Researcher: The target is a DUF202 domain-containing protein from Variovorax, with this sequence: MNAAEVLDAAPESVSGDPAEEYKGVCDFMRLYATLRFYQLALLLGTTGSIITALSSHAVRSSFARAELLKTGGLVISLAFLVMEFRSTTYWHRLRDRGNALAQQLRYLRFPTPSRWNPLTTSGAGFYLHAVVSALWLASLFLRLQPPA

The starting minibinder is: MDDDEEFDIALLAFVEFQLATAVVLIKIDKKAEKTFRKPPKSSSHGGEEAPEEAAEAAEEVLEIIIKATVVAQISFFVYFYKRRRK

The predicted pose of the binder on its target:
Amino acid sequence: MNAAEVLDAAPESVSGDPAEEYKGVCDFMRLYATLRFYQLALLLGTTGSIITALSSHAVRSSFARAELLKTGGLVISLAFLVMEFRSTTYWHRLRDRGNALAQQLRYLRFPTPSRWNPLTTSGAGFYLHAVVSALWLASLFLRLQPPA
Amino acid sequence: MDDDEEFDIALLAFVEFQLATAVVLIKIDKKAEKTFRKPPKSSSHGGEEAPEEAAEAAEEVLEIIIKATVVAQISFFVYFYKRRRK
Repeated sequence: MNAAEVLDAAPESVSGDPAEEYKGVCDFMRLYATLRFYQLALLLGTTGSIITALSSHAVRSSFARAELLKTGGLVISLAFLVMEFRSTTYWHRLRDRGNALAQQLRYLRFPTPSRWNPLTTSGAGFYLHAVVSALWLASLFLRLQPPA
Repeated sequence: MDDDEEFDIALLAFVEFQLATAVVLIKIDKKAEKTFRKPPKSSSHGGEEAPEEAAEAAEEVLEIIIKATVVAQISFFVYFYKRRRK
């Protein structure tokens, strides 16, 4: 007895619709790309605001205030570095899934350059966050101050 | 309020704002991760969930957060820019 007759026309092979899954993957890829851009913009804006505060007379004349701002800069940039790494990792997983579905659907596939290549968005983003973090760390050890 | 005390309060508020923003972004990322990790095959239609709807809901929340953080970031930048003259 083969109940094959209904077996799969039935209630939809559940989540076996590759075109629907492909759309979902692409939507999440867009979400993570937006998130990564937002994180970069906040990092740059925060860095600029902290540098502006460090150039004020009240901070330049106070070791405690300068130390607070530099430490805050380091902590915040490290948090954004971790978030950039996580977001990029998930974006690449989504891309790989989308390429598998695109091959099945005969769609064009996304390019797959190395994530560590500094000419890609993923590599450039990670290295930018790392450089900002390193500069904050150096500013603490070298006691750097922006000019007035 | 003393000028030095006001400045110290503004510094702490700025640090708290940046940390809160980072925490909110991490929470959004973790929710998206959990949604992606669960294969969509298992819930095709029992519950009406379309991946497009989940992505749209996440985008709406992100837009609200972006607007709020942009306004706050501009306010802090202007405040520190004006203070740099003191």

Modeller: Everything I say about structures and binding comes from computational prediction, not measurement.

Researcher: What does D8E/D29H/R83Q do to the binder?

Modeller: It ranks lower, so the starting design remains the parent sequence. Neither version settles into a reliable position on the target, which leaves no contacts to explain the difference.

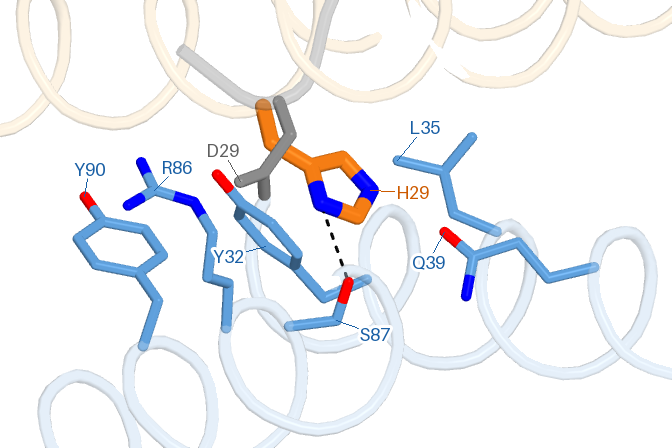
D29H near target Y32, R86 and Y90, with the old side chain in gray, the new one in orange and target residues in blue. Here and below, any dashes link polar atoms that lie close in one sampled model; the description keeps to bonds found in a majority of the models.

Researcher: And F7I on its own?

Modeller: That is expected to be a much stronger binder, and it becomes the parent sequence. The binder now docks convincingly, with I7 in its first helix resting against target R65. A smaller, branched side chain may fit here better than an aromatic ring, though one contact hardly explains so large a change.

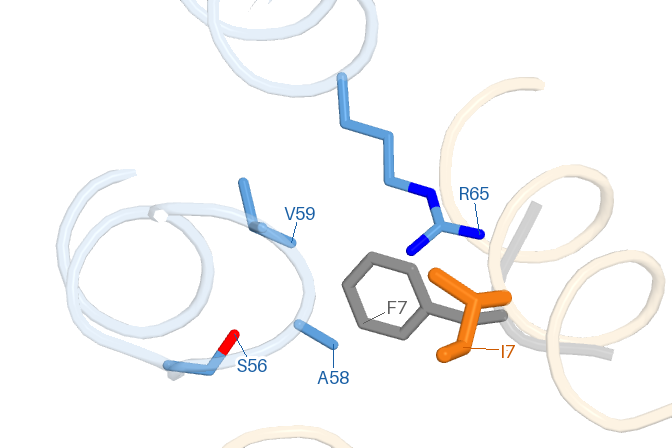
F7I beside target S56, V59 and R65.

Researcher: How does L12E/D29L/I66L fare?

Modeller: The predicted effect is strongly negative, and the parent sequence stands. In the parent, L12 touches target L68, I66 in the second helix lies against target Y38 and L42, and D29 hydrogen-bonds to target Y32 and forms a salt bridge with R86. The variant has no dependable placement. Leucine cannot make the polar bonds of an aspartate side chain, but any of these mutations could contribute.

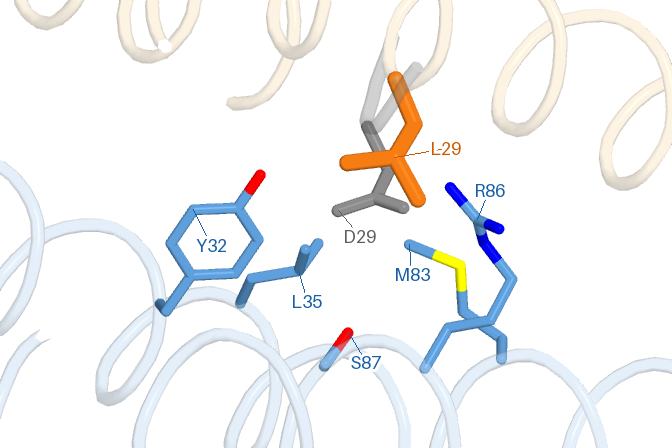
D29L overlaid on the parent's pose, near target Y32, M83 and R86.

Researcher: What about D8M/Q18N/E59F?

Modeller: It ranks far lower and is dropped, with its binding mode unresolved. The parent's D8 pairs with target R65, Q18 hydrogen-bonds to target T46 and touches I76, and E59 meets target L31. Methionine gives up the charge pairing with the arginine, a plausible cost that I cannot separate from the others.

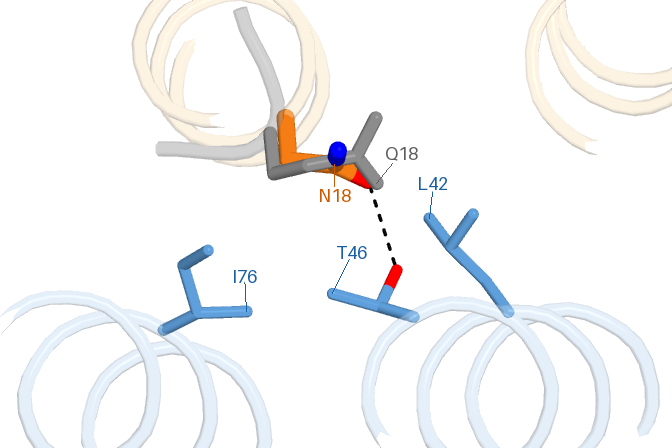
Q18N among target L42, T46 and I76.

Researcher: What happens with K27G/E33R/Q73H?

Modeller: This design is inferior by the score, so we keep the parent sequence. Position 27 has no lasting target contact either way, though glycine tends to destabilize a helix. E33 forms salt bridges with target R86 and R93, whereas R33 puts a positive charge beside them, despite bonding to the R86 backbone. H73 still bonds to target T46 but loses the glutamine's hydrogen bonds with L42 and S49. Charge repulsion and that thinner network may both hurt.

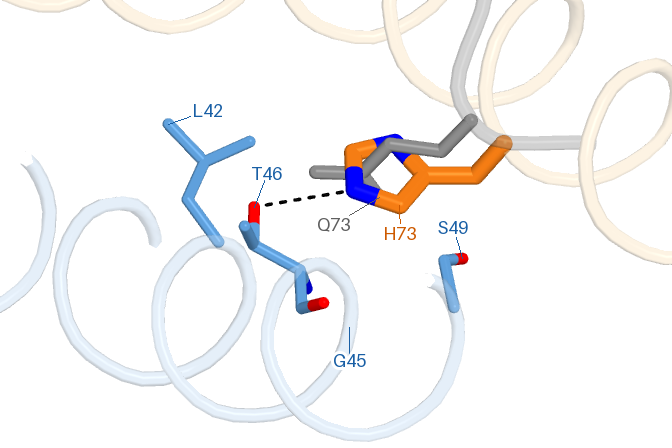
Q73H with target L42, G45, T46 and S49.

Researcher: And L11I/F14I/D29M?

Modeller: It is predicted to diminish binding sharply, and we leave it behind. In the parent, L11 nestles among target V59, R65 and L69, while F14 covers target T46, S49 and I50. The variant cannot be placed with confidence. It removes the ring at 14 and, again, the aspartate that links position 29 to target Y32 and R86, so there are several suspects.

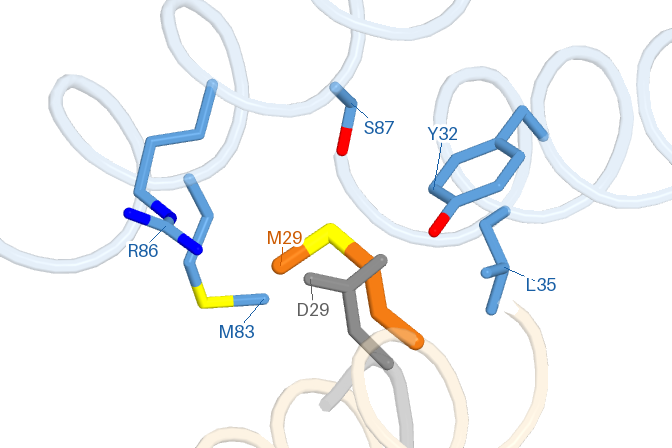
D29M near target Y32, M83 and R86.

Researcher: Where does I7Q/I66L/F76V come out?

Modeller: It ranks far below the parent sequence, which stays, and the docking becomes uncertain. Polar glutamine replaces the isoleucine against target R65, leucine reshapes the side chain facing target Y38 and L42, and valine shrinks the one lying over target S49 and A53. Poorer nonpolar packing is a reasonable guess, without a single culprit.

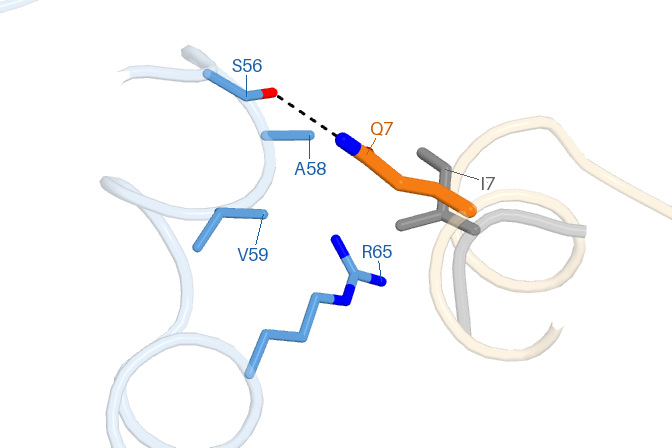
I7Q beside target S56, V59 and R65.

Researcher: What does Q18N/T21V/I66S give?

Modeller: A much weaker binder is expected, so it is not kept, although it still docks. N18 retains the hydrogen bond to target T46, and position 21 only grazes target L42 as either threonine or valine. S66 still reaches target Y38 but loses L42. Small, polar serine probably covers that hydrophobic spot poorly, though the other mutations may share the blame.

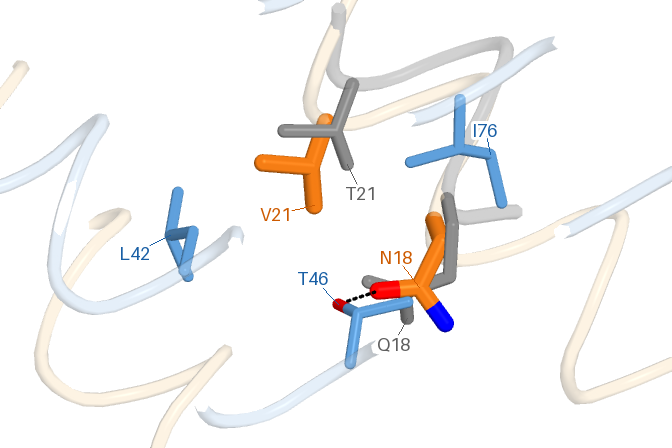
Q18N and T21V with target L42, T46 and I76.

Researcher: How about D8E/F36N/R84Q?

Modeller: It is far inferior by the score and is discarded, with no trustworthy pose. The parent's F36 sits against target F28 and L94, hydrophobic partners that asparagine would suit badly. E8 keeps the charge that pairs with target R65 but lengthens the side chain, and R84 only brushes target S56 to begin with. I suspect the lost ring most, though it is not isolated.

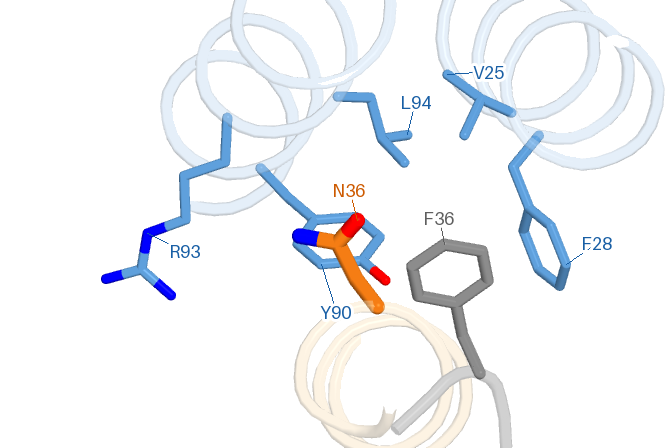
F36N superimposed on the parent's pose, near target F28, Y90 and L94.

Researcher: And D8S/L11F/V15A?

Modeller: The predicted effect is again very negative, leaving the parent sequence unchanged. No clear binding mode survives. Serine cannot form the salt bridge to target R65, phenylalanine may crowd the space between target V59, R65 and L69, and alanine may leave a gap where V15 meets target G72.

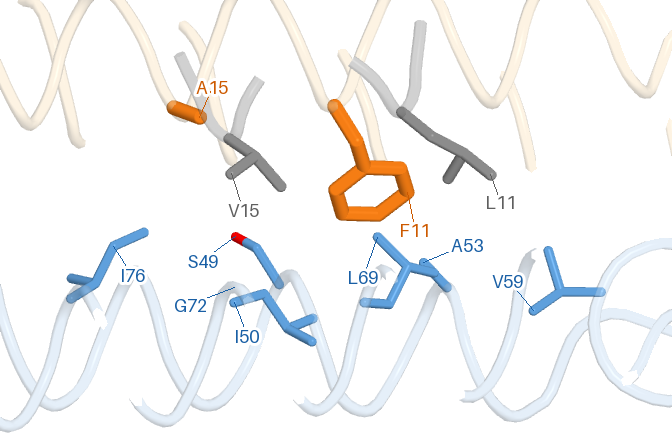
L11F and V15A near target V59, L69, G72 and I76.

Researcher: What comes of L11M/F14N/F76L?

Modeller: It ranks much lower, so it goes no further, and its placement is unreliable. Besides putting flexible methionine at 11, it removes the rings of F14 and F76, which both touch target S49. Their broad faces may be needed to cover that part of the target helix.

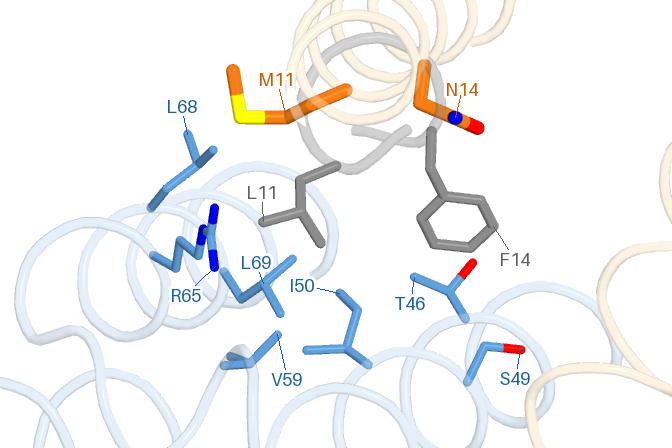
F14N and L11M laid over the parent's pose, near target T46, S49, I50 and L69.

Researcher: What about L11I/E33Q/R84D?

Modeller: This is predicted to boost binding, and it becomes the parent sequence. I11 keeps target R65 and L69 and trades V59 for L68. Q33 stays against target Y90 without the salt bridges to R86 and R93, so those appear dispensable. Where R84 made only a glancing contact, D84 rests on target S56 and hydrogen-bonds to the backbone of H57. That bond may help, but the credit belongs to the set. It also suggests L11I alone does not explain the result for L11I/F14I/D29M.

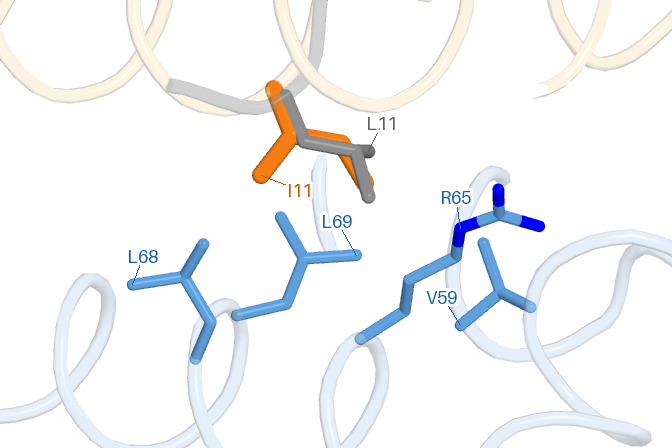
L11I among target V59, R65, L68 and L69.

Researcher: And T35A/P39L/A55I?

Modeller: It ranks higher and takes over as the parent sequence. Neither T35 nor P39 holds a steady target contact, whereas A35 touches target F28 and L39, in the binder's loop, reaches target E21 and G24. I55 keeps the alanine's contacts with target D27 and F28 but not L31. Added nonpolar packing around this target helix could account for the gain, though no mutation is tested separately.

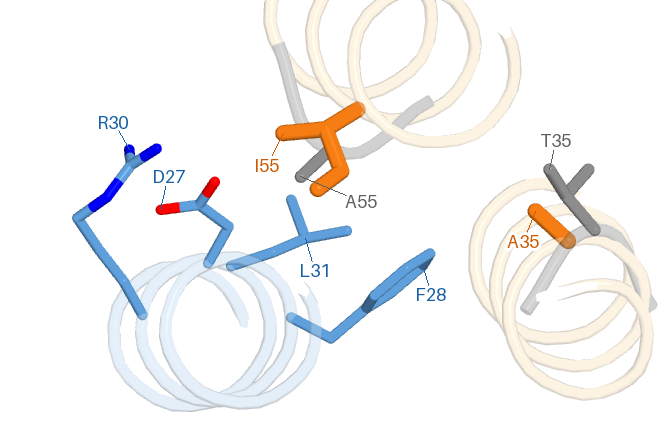
A55I and T35A with target D27, F28, R30 and L31.

Researcher: How does Q33L/A35V/P51D compare?

Modeller: It is expected to be a far weaker binder, so we stay with the parent sequence. L33 still touches target Y90, and V35 still touches target F28. However, P51 at the beginning of the second helix also lies against F28, and D51 loses that contact. Replacing a nonpolar ring with a charge may be costly, and bulkier valine may shift the fit too.

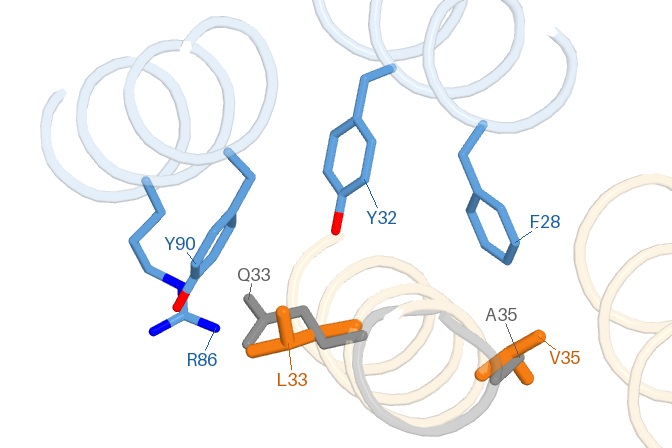
Q33L and A35V near target F28, Y32, R86 and Y90.

Researcher: What does L12F do alone?

Modeller: The predicted effect is about neutral, and the parent sequence is retained. L12 touches target L68, while F12 finds no consistent partner, so that contact seems to contribute little.

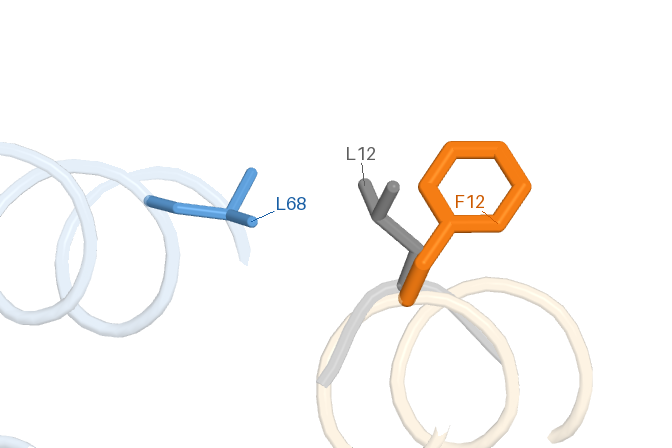
L12F beside target L68.

Researcher: And I64D?

Modeller: It ranks about level with the parent sequence, which we keep. Neither residue at this second-helix position engages the target steadily, which probably explains why a charge is tolerated.

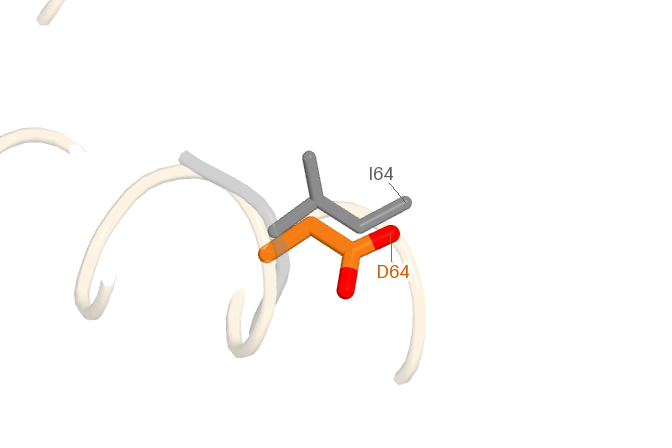
I64D, with no target residue near enough to draw.

Researcher: What is the result for L12F/V15K/Q33N?

Modeller: It is markedly inferior by the score and is set aside, with no convincing pose. Since L12F alone changes little, suspicion falls on the other mutations. V15 fits against target G72, where a long, charged lysine would probably be hard to accommodate, and N33 may be too short to match the glutamine's contact with target Y90.

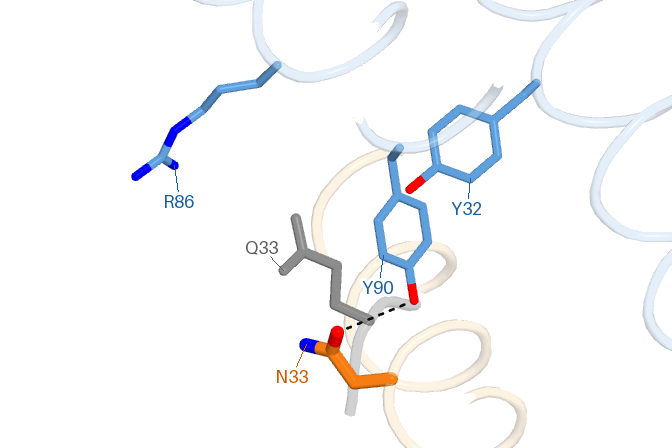
Q33N near target Y32, R86 and Y90.

Researcher: And F80L?

Modeller: It is predicted to diminish binding, so the phenylalanine stays. The binder's F80 spans target A53, S56 and V59, while leucine reaches only A53 and S56. Elsewhere, the binder's F14 loses target T46 and I50, and some hydrogen bonds rearrange. The larger ring appears to fill this site better and may help seat the neighbouring helix.

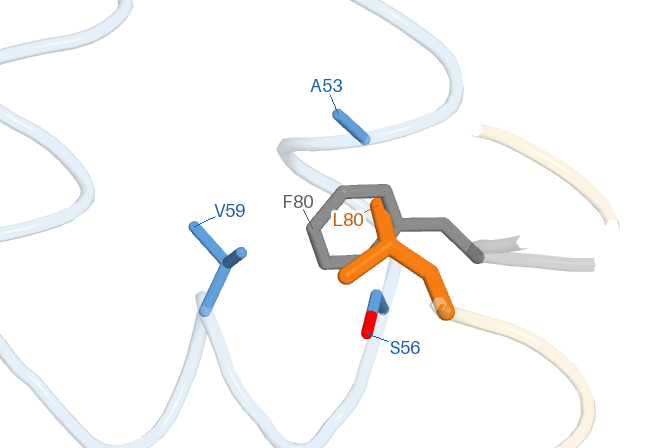
F80L with target A53, S56 and V59.

Researcher: Which design is best overall?

Modeller: The one carrying F7I/L11I/E33Q/T35A/P39L/A55I/R84D, which ranks far above the start and has a confidently predicted interface: MDDDEEIDIAILAFVEFQLATAVVLIKIDKKAQKAFRKLPKSSSHGGEEAPEEAIEAAEEVLEIIIKATVVAQISFFVYFYKRDRK

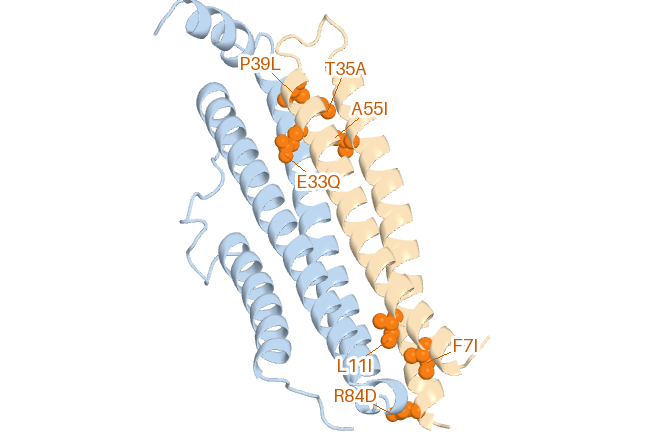
The final complex, with the target in pale blue, the binder in pale orange and side chains that differ from the start as orange spheres.

Researcher: What does this target want from a binder?

Modeller: The predictions favor two helices with long nonpolar faces and a few well-placed polar groups. On the first helix, that means branched I7 and I11 around target R65, compact V15 against target G72, and F14 over target T46 to I50. On the second, I66 covers target Y38 and L42, while F76 and F80 lie along target S49 to V59. Target F28 gathers the binder's A35, F36, P51 and I55, with L39 close by.

For polar contacts, they favor acidic D8 facing target R65, D29 facing target Y32 and R86, and D84 at the target H57 backbone, with Q18 and Q73 bonding to target T46. Neutral glutamine suffices at 33, and positions 12 and 64 each tolerate the single mutation tried.

They disfavor phenylalanine at 7 and leucine at 80, the clearest lessons because each comparison involves one mutation. More tentatively, since the evidence comes from combinations, avoid removing the other interface rings, replacing D8 or D29, putting polar or charged residues at 15, 51 or 66, and placing a positive charge beside target R86 and R93.